Client: What chemical problem does this site pose?

Consultant: The target, a beta-lactamase-inhibitor-like PepSY-like domain-containing protein from Flavihumibacter petaseus, mixes acidic side chains and lysines with prolines and exposed hydrophobic groups. A binder has to cover the greasy parts while giving the nearby charges suitable partners.

Client: These are the sequences, the binder being an antibody Fv.

Target: MQACSQDTEIDLKESDVPPDVVAAFKGKHPTARNVEWEAEKKGGQFYFEADFEEDSLELEVKLAPDGSFLK

Starting design: VH: QVQLVESGGGLVKPGGSLRLSCAASGFTFSGNQMNWVRQAPGKGLEWVGRIYYKAHGYTTDHAAPVKGRFAISRDDSENTLYLQMNSLKTEDTAVYYCTTPLYDGGMYFGFLFAVWGQGTMVTVSS VL: DIQMTQSPSSLSASVGDRVTITCRAGQSKPPFLNWYQQKPGKAPKLLIYADDNLYSGVPSRFSGSGSGTDFTLTISSLQREDFATYYCQQFKDGYSFGGGTKVEIK

The two are predicted to dock like this:
């Protein structure tokens, strides 16, 4: 008895991410290094995730397709 | 208003060459990756290759059957995508579509084909 | 290259029928899957992206779902304008399409 969409994530090259999403990320994190992108669907929500290093920390952020940051 | 129009198809003999064009309008062509997809008569869809835009060095990828024979290029000042086809074989006979993940509303792209041209027919025959 | 297994290759149905078309992705991790409609002599049109998201302007009788690497496109009540061939497509370093399903109206 299950009606939820499945969770999915795939790795992306930066060139496969919408330009507005990449631009928003780089604007907020101009010193990010080793950026790895994913497209994710979780709990029925679709977003892009950037995993990166900044100031010796490993961080991740999520962005909606329009380039807005998600919590 | 978003439109892709292919041209340059025709009849060519095996071993010959042909250059296809795809004219784009109604969107910012220079910011979008572009793809070629083909369809042999009565058959399914087959991805041919793609070209990225300037920010990613205009790099290209091709499907194995055409690698080394086909070349994808673009002219951002003319809003035009090209497919140079060399060493043509009869199995290259198909309708050739240009397509892009571009769509309204800031939706994601990179792994879908949202906008398609109507195609141009290439026939490779003796 | 990842194989897409699409079934059936063709089917016949009446207006008002519920139609289900399936694709199986050949990789072990679930991909995102897109669906396209193509009418004779026309370019394909995007219907569904990322498994179950309806593309703009697509009638709500179309829906998609995925479970593991098995994906379905459902037309809840077939209409005359739905006569077409349907293709699934997954993303990997290139793109791969299923072999297509031709839907014929009785």
């Amino acid at each position: 008895m299950q009606a939820c969409s499945q969770d999915t994530e795939i790795d992306l090259k930066e060139s496969d991410v919408p330009p507005d999403v990449v631009a928003a990320f780089k604007g907020k994190h101009p010193t990010a290094r080793n950026v790895e992108w994913e497209a994710e669907k979780k709990g029925g929500q679709f977003y892009f995730e950037a995993d990166f290093e900044e100031d010796s920390l490993e961080l991740e952020v999520k962005l909606a397709p329009d380039g807005s940051f998600l919590k | 208003q978003v439109q892709l129009v292919e041209s340059g198809g025709g009849l060519v003999k095996p071993g010959g060459s042909l250059r296809l064009s795809c004219a784009a309008s109604g969107f910012t062509f220079s910011g979008n990756q572009m793809n070629w997809v083909r369809q042999a008569p009565g058959k399914g869809l087959e991805w041919v290759g793609r070209i990225y835009y300037k920010a990613h060095g205009y790099t290209t990828d091709h499907a194995a059957p055409v690698k080394g024979r086909f070349a994808i290029s673009r002219d951002d000042s003319e809003n035009t995508l090209y497919l140079q086809m060399n060493s043509l074989k009869t199995e290259d006979t198909a309708v050739y579509y240009c397509t892009t993940p571009l769509y309204d509303g800031g939706m994601y792209f990179g792994f879908l084909f949202a906008v398609w041209g109507q195609g141009t027919m290439v026939t490779v025959s003796s | 290259d990842i194989q897409m297994t699409q079934s059936p290759s063709s089917l016949s149905a009446s207006v008002g029928d519920r139609v289900t078309i399936t694709c199986r992705a050949g990789q072990s991790k679930p991909p995102f899957l897109n669906w396209y409609q193509q009418k004779p002599g026309k370019a394909p049109k995007l219907l569904i992206y990322a498994d179950d998201n309806l593309y703009s302007g697509v009638p709500s009788r179309f829906s998609g779902s995925g479970s593991g690497t098995d994906f379905t496109l459902t037309i809840s009540s077939l209409q005359r304008e739905d006569f077409a061939t349907y293709y699934c497509q997954q993303f990997k370093d290139g793109y791969s399409f299923g072999g297509g399903t031709k839907v014929e109206i009785k």

Consultant: Every structure and outcome here reflects a model's prediction of the interface, not a laboratory measurement. Numbering runs sequentially along each chain. HC and LC mark the binder's heavy and light chains, and residues with neither label are the target's. Each step is compared with the reference, the best design so far.

Client: Is HC Y108F together with HC F109I an upgrade?

Consultant: No, the prediction is more of a sidegrade. In CDR-H3, HC Tyr108 only grazes target Pro18, Phe48 and Pro65, whereas phenylalanine packs against Val17, Pro18 and Pro19. HC position 109 trades faint contact with Asp16 and Pro18 for packing on Phe46, and HC Gln33 gains a hydrogen bond to Asp16. The added contact brings no net gain, so the starting design remains the reference.

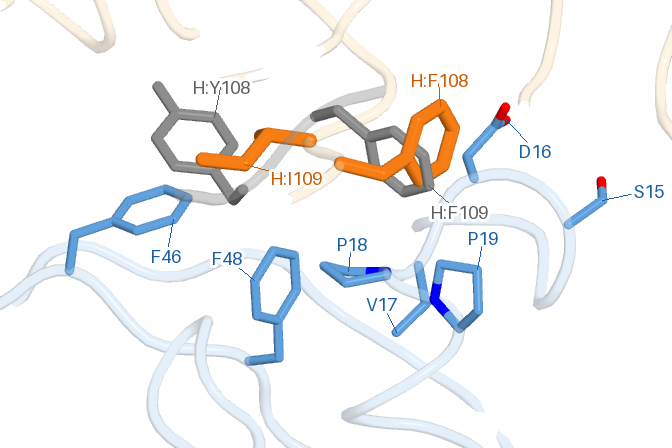
HC Y108F and F109I near target Val17, Pro18, Pro19 and Phe46, with the old binder laid onto the new pose, old side chains gray, new ones orange and target residues blue. These views use one predicted model apiece and draw its polar contacts as dashes; the text goes by what most predictions agree on, which may be fewer bonds.

Client: How does HC Y108F alone alter the interaction?

Consultant: It leaves the predicted interaction essentially unaltered. The ring again settles against target Val17, Pro18 and Pro19, and the HC Gln33 bond returns, so neither needs the isoleucine. The tyrosine hydroxyl seems dispensable, but removing it earns nothing.

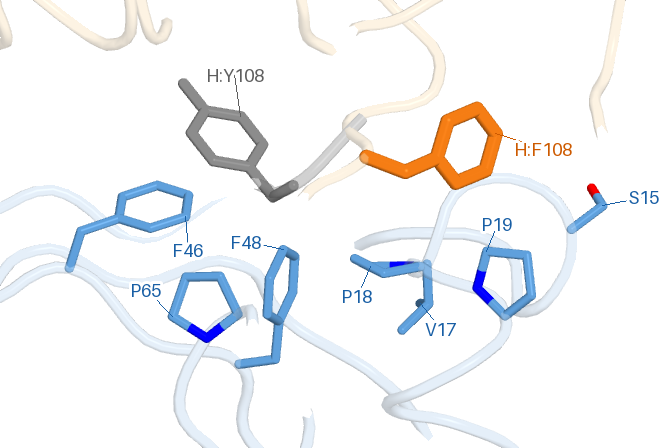
HC Y108F with target Val17, Pro18, Pro19, Phe48 and Pro65.

Client: Characterise the effect of HC Y52W on binding.

Consultant: Unfavourable: predicted binding suffers. HC Tyr52, in CDR-H2, rests on target Ser15 and hydrogen-bonds to Asp16. Tryptophan keeps the packing but bonds to Ser15 instead. Its larger ring, with a differently placed donor, probably suits this polar turn less well. The tyrosine stays.

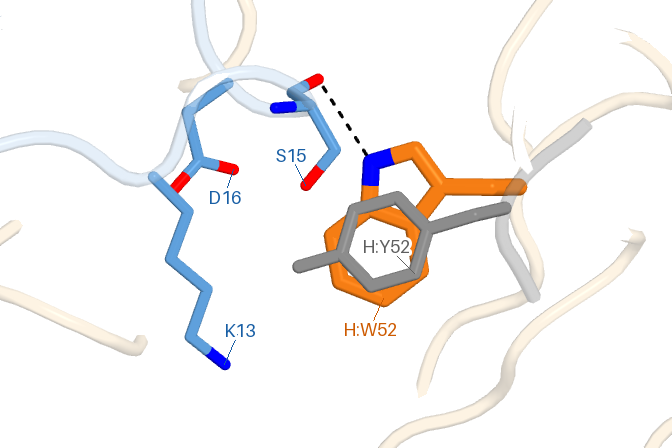
HC Y52W with target Lys13, Ser15 and Asp16.

Client: Briefly, what is the expected effect of LC N53D?

Consultant: It is expected to enhance binding. LC Asn53, in CDR-L2, hydrogen-bonds to target Lys41, and aspartate turns that into a salt bridge. Nearly the same shape now carries a complementary charge, which plausibly explains the gain. HC Tyr108 also picks up packing on Pro19, and HC Phe109 on Pro65. This becomes the reference.

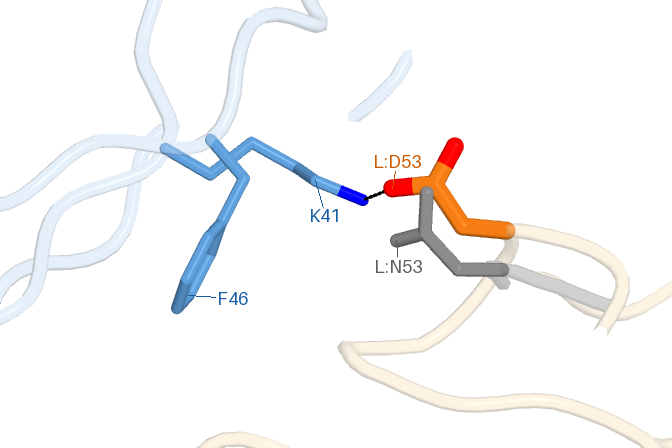
LC N53D with target Lys41 and Phe46.

Client: Categorise LC K92V: affinity-enhancing, affinity-reducing or affinity-neutral.

Consultant: Affinity-neutral, as modelled. LC Lys92, in CDR-L3, just brushes target Ile10, and valine makes no lasting contact. HC Met107 replaces HC Phe109 against Pro65, and HC Phe111 reaches Ile10. The lysine apparently contributes little, and the reference stands.

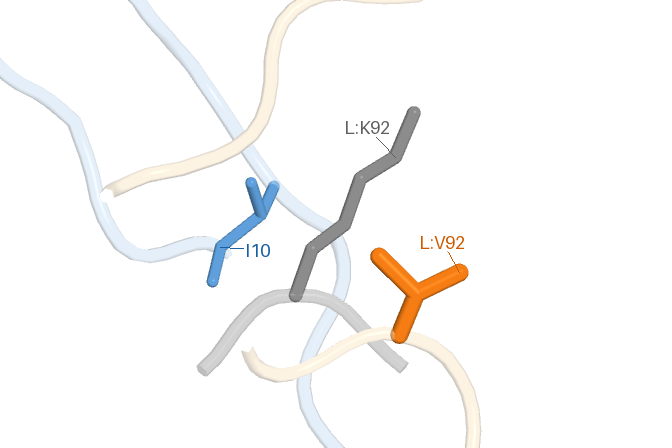
LC K92V with target Ile10.

Client: Is LC D53W an upgrade?

Consultant: No, a predicted downgrade. The salt bridge to target Lys41 gives way to a large ring that only skims Lys41, Gly44, Gln45 and Phe46. LC Asp51 forms its own bridge to the lysine, but that does not rescue the design. Charge seems more useful than bulk here, so the aspartate stays.

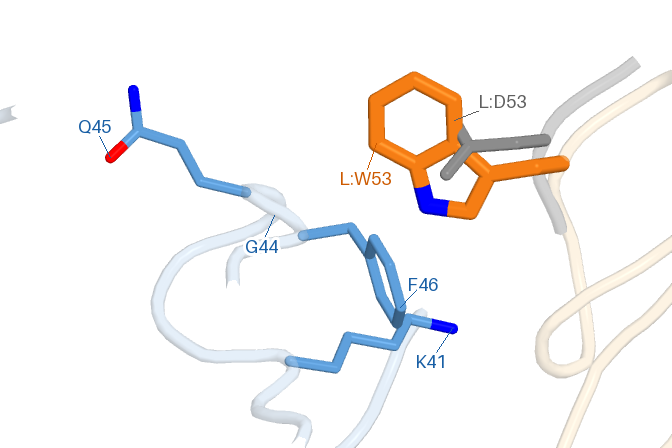
LC D53W with target Lys41, Gly44, Gln45 and Phe46.

Client: How does LC P30W alter the interaction?

Consultant: The predicted interaction is greatly diminished. LC Pro30, in CDR-L1, packs against target Gln6, while tryptophan loses that contact and hardly reaches Thr8. Such a small loss does not explain so large a drop. Proline restricts the backbone, so it may also shape the loop carrying LC Phe32. The proline stays.

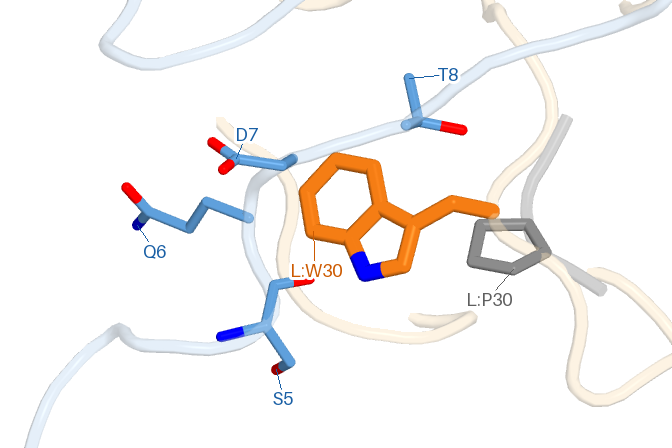
LC P30W with target Ser5, Gln6, Asp7 and Thr8.

Client: Characterise HC G31R combined with HC H56Y.

Consultant: Favourable: predicted binding improves. HC Gly31, in CDR-H1, scarcely meets target Pro19, but arginine lies against that proline and forms a salt bridge with Asp20. In CDR-H2, tyrosine preserves the histidine's packing on Glu14 and Ser15 and adds a hydrogen bond to Glu14. HC Met107 also gains contact with Pro65. Both mutations give an acidic group a partner, though this step cannot divide the credit. Both enter the reference.

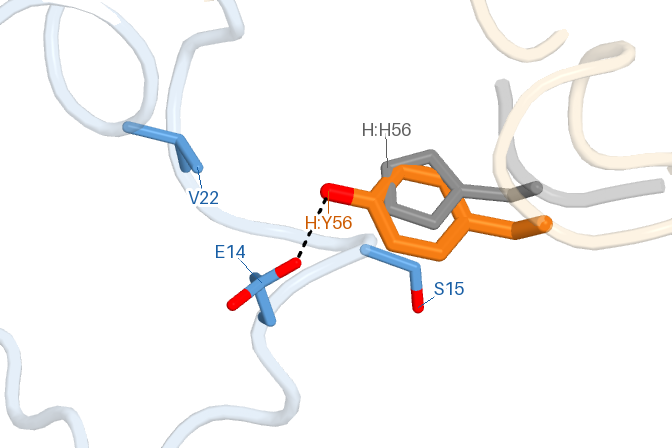
HC H56Y with target Glu14, Ser15 and Val22.

Client: What should I expect from LC D51Y with LC D53L?

Consultant: Expect diminished binding. LC Asp51, in CDR-L2, lies at the fringe of target Gln6 and Thr8. Tyrosine there packs on Gln6 and hydrogen-bonds to its backbone and to Ser5. Leucine at LC position 53 packs on Lys41 and Phe46 but gives up the salt bridge. That loss is the likelier cause, given LC D53W, although the tyrosine is not tested alone. Neither is kept.

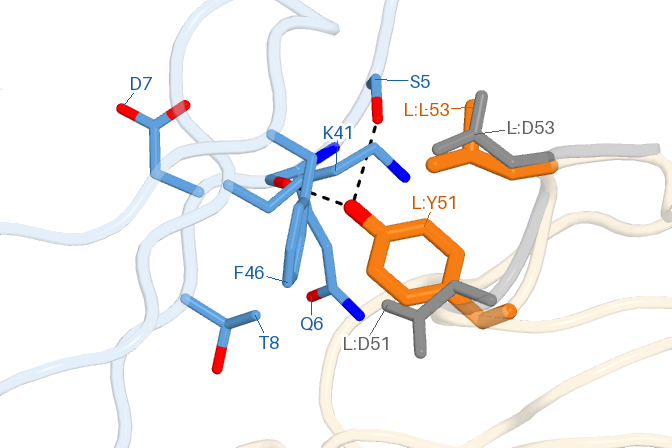
LC D51Y and D53L with target Ser5, Gln6, Thr8, Lys41 and Phe46.

Client: How would you categorise HC L112G?

Consultant: Affinity-enhancing in the prediction. Neither leucine nor glycine at this CDR-H3 position holds a contact with the target, so the effect looks indirect. HC Tyr103 gains a hydrogen bond to target Asp20, HC Tyr53 packs on Pro19, and framework HC Asp61 forms a salt bridge with Lys13. Meanwhile HC Met107 leaves Pro65, and HC Phe109 leaves Phe46 and Phe48. Glycine may give the loop freedom to settle differently. This becomes the reference.

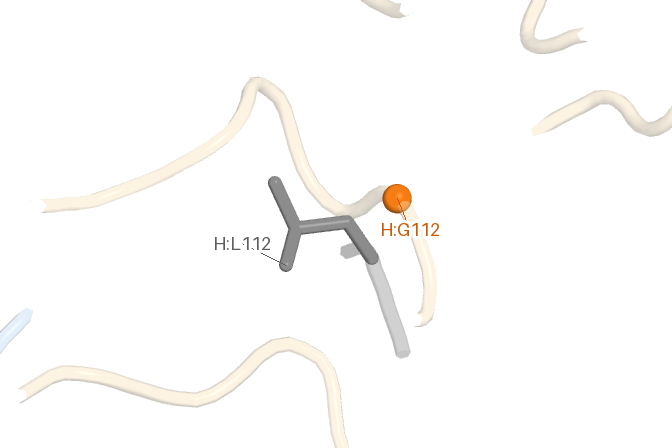
HC L112G, with no target residue close enough to be drawn.

Client: Is LC F32H an upgrade?

Consultant: No, a large predicted downgrade. LC Phe32, in CDR-L1, nestles among target Thr8, Ile10, Ala39, Glu40, Lys41 and Phe46. The smaller, more polar histidine retains only Ile10. HC Phe111 also comes off Ala39 and Phe46, and HC Asp61 loses Lys13. New contacts, including LC Tyr49 on Phe46, fail to compensate. The phenylalanine appears to anchor this hydrophobic patch, and it stays.

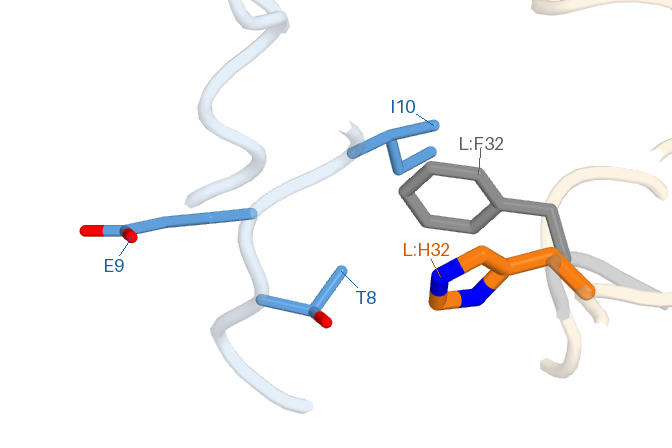
LC F32H with target Thr8, Glu9 and Ile10, the old binder laid onto the new pose.

Client: How does LC K92N alter the interaction?

Consultant: The modelled interaction is about the same. LC Lys92 has no persistent contact in this reference, and asparagine merely grazes target Ile10. With the valine result, that suggests a tolerant, peripheral position. The reference stands.

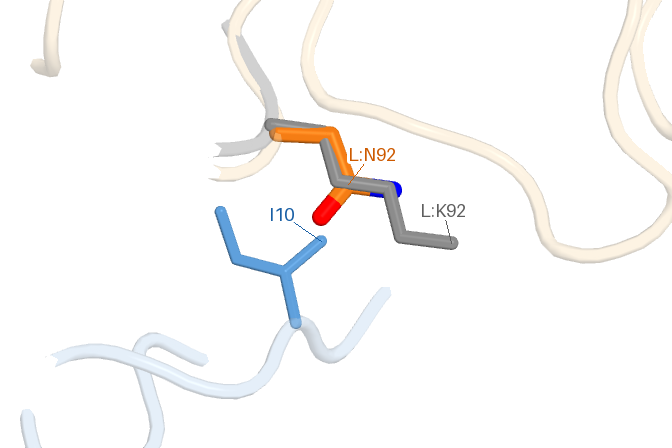
LC K92N with target Ile10.

Client: Characterise the effect of LC P31V.

Consultant: Neutral: predicted binding hardly moves. Proline and valine at this CDR-L1 position both lightly touch target Thr8 and Ile10. The LC gains packing on Phe46 and Gln6, while losing packing on Glu9 and hydrogen bonds to Ser5 and Gln6. These exchanges seem to cancel, and the mutation is not kept.

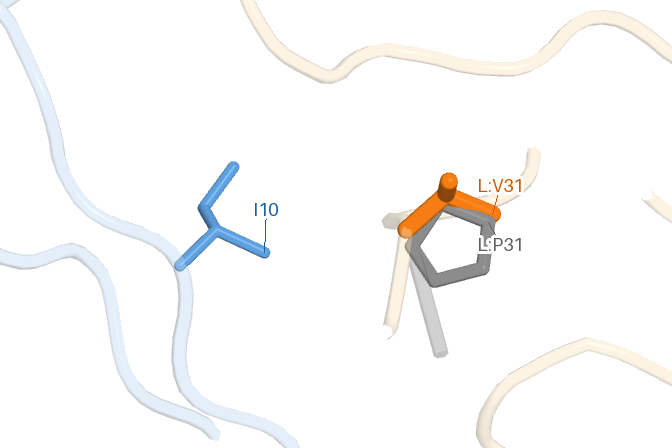
LC P31V with target Ile10.

Client: In short, what is expected of HC Q33G?

Consultant: It is expected to have no real effect. HC Gln33, in CDR-H1, hydrogen-bonds to target Asp16, and glycine leaves no steady contact. The bond may be expendable because HC Tyr52 also serves that aspartate. The reference is unchanged.

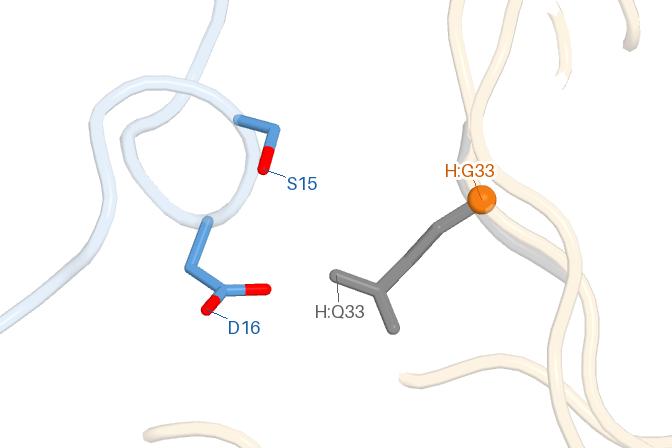
HC Q33G with target Ser15 and Asp16.

Client: Categorise HC Y56H together with LC D51A.

Consultant: Predicted to be affinity-neutral. The restored histidine still packs on target Glu14 and Ser15 but lacks the hydrogen bond to Glu14. Alanine drops the aspartate's slight contact with Gln6 and Thr8. LC Ala50 gains packing on Lys41, and LC Lys29 loses it on Glu9. This hints that HC Arg31 matters more than HC Tyr56 in their joint gain, but the alanine could mask a cost. Neither mutation is adopted.

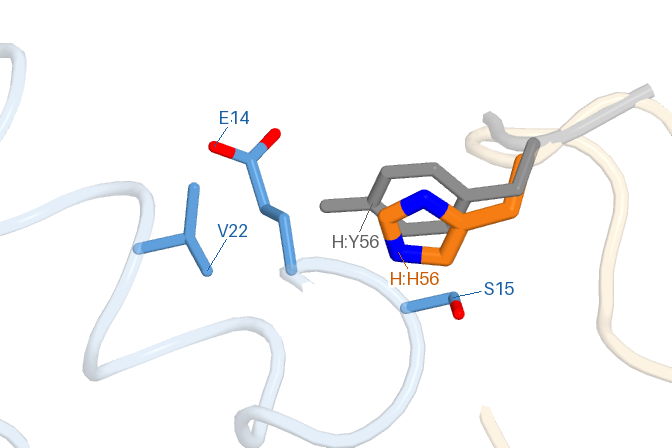
HC Y56H with target Glu14, Ser15 and Val22.

Client: Is HC Q33S an upgrade?

Consultant: No, a sidegrade in the prediction. Serine, shorter than glutamine, loses the bond to target Asp16 just as glycine does. HC Tyr53 comes off Pro19, while a close approach of like charges between LC Asp93 and Asp16 disappears. The glutamine again seems optional, though it stays.

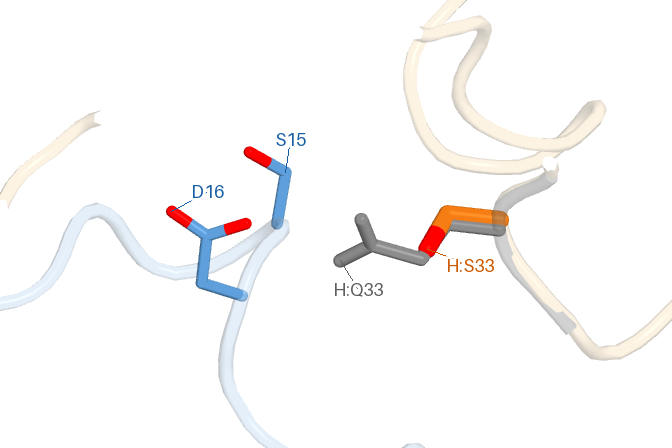
HC Q33S with target Ser15 and Asp16.

Client: How does HC Y52W with HC Y56F alter the interaction?

Consultant: The predicted interaction is diminished. Tryptophan keeps a hydrogen bond to target Asp16 this time and adds bonding to Ser15, but loses the tyrosine's packing on Asp16. Phenylalanine retains packing on Glu14 and Ser15 but has no hydroxyl for Glu14. The HC Asp61 bridge to Lys13 goes, as does the repulsive approach of LC Asp93 to Asp16. Tryptophan is the likelier culprit, since it also fares worse alone, perhaps through its shape. Neither mutation is kept.

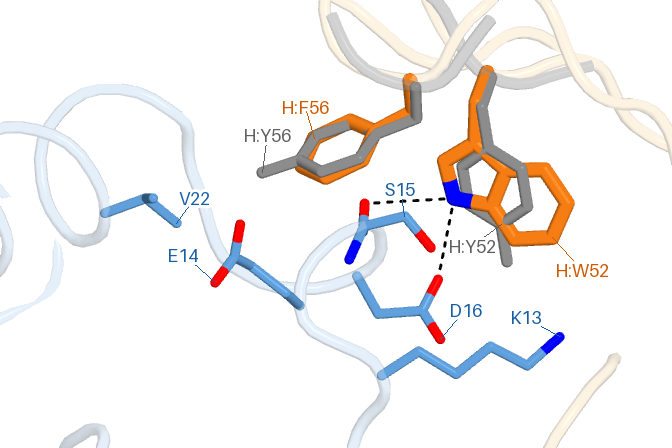
HC Y52W and Y56F with target Lys13, Glu14, Ser15 and Asp16.

Client: Which design is best overall?

Consultant: The one carrying LC N53D with HC G31R, H56Y and L112G. It is predicted to be far better than the start, and its interface is modelled with confidence.

Final design: VH: QVQLVESGGGLVKPGGSLRLSCAASGFTFSRNQMNWVRQAPGKGLEWVGRIYYKAYGYTTDHAAPVKGRFAISRDDSENTLYLQMNSLKTEDTAVYYCTTPLYDGGMYFGFGFAVWGQGTMVTVSS VL: DIQMTQSPSSLSASVGDRVTITCRAGQSKPPFLNWYQQKPGKAPKLLIYADDDLYSGVPSRFSGSGSGTDFTLTISSLQREDFATYYCQQFKDGYSFGGGTKVEIK

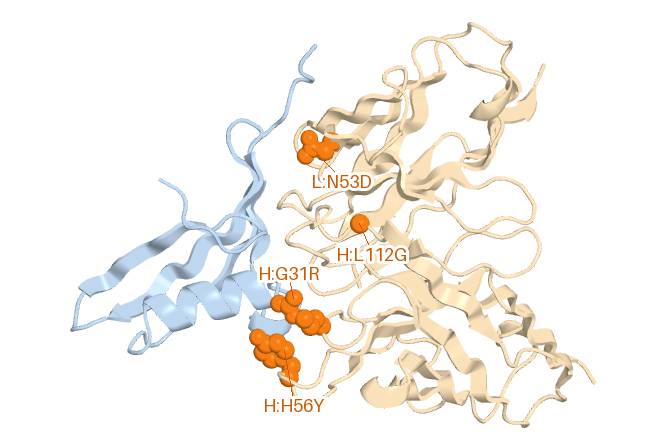
The whole final complex, with the target pale blue, the binder pale orange and side chains that differ from the start as orange spheres.

Client: What does this target want from a binder?

Consultant: The predictions favour a hydrophobic aromatic ring at LC position 32 against the patch around target Ile10, Ala39 and Phe46, with HC Phe111 packing alongside and proline kept at LC position 30. Target Lys41 is best met by carboxylates, from LC Asp52 and Asp53.

Along the acidic stretch, they favour HC Tyr52 at Ser15 and Asp16, and HC Arg31 with HC Tyr56 facing Asp20 and Glu14, though the case for HC Tyr56 itself is weaker. Glycine at HC position 112 seems to help indirectly, with HC Tyr103 bonding to Asp20 and HC Asp61 pairing with Lys13. HC positions 33 and 108 and LC positions 31 and 92 tolerate the replacements tried.

They argue against histidine at LC position 32, tryptophan at LC position 30 or HC position 52, and trading the charge of LC Asp53 for hydrophobic bulk. Extra contacts alone do not reliably improve predicted binding.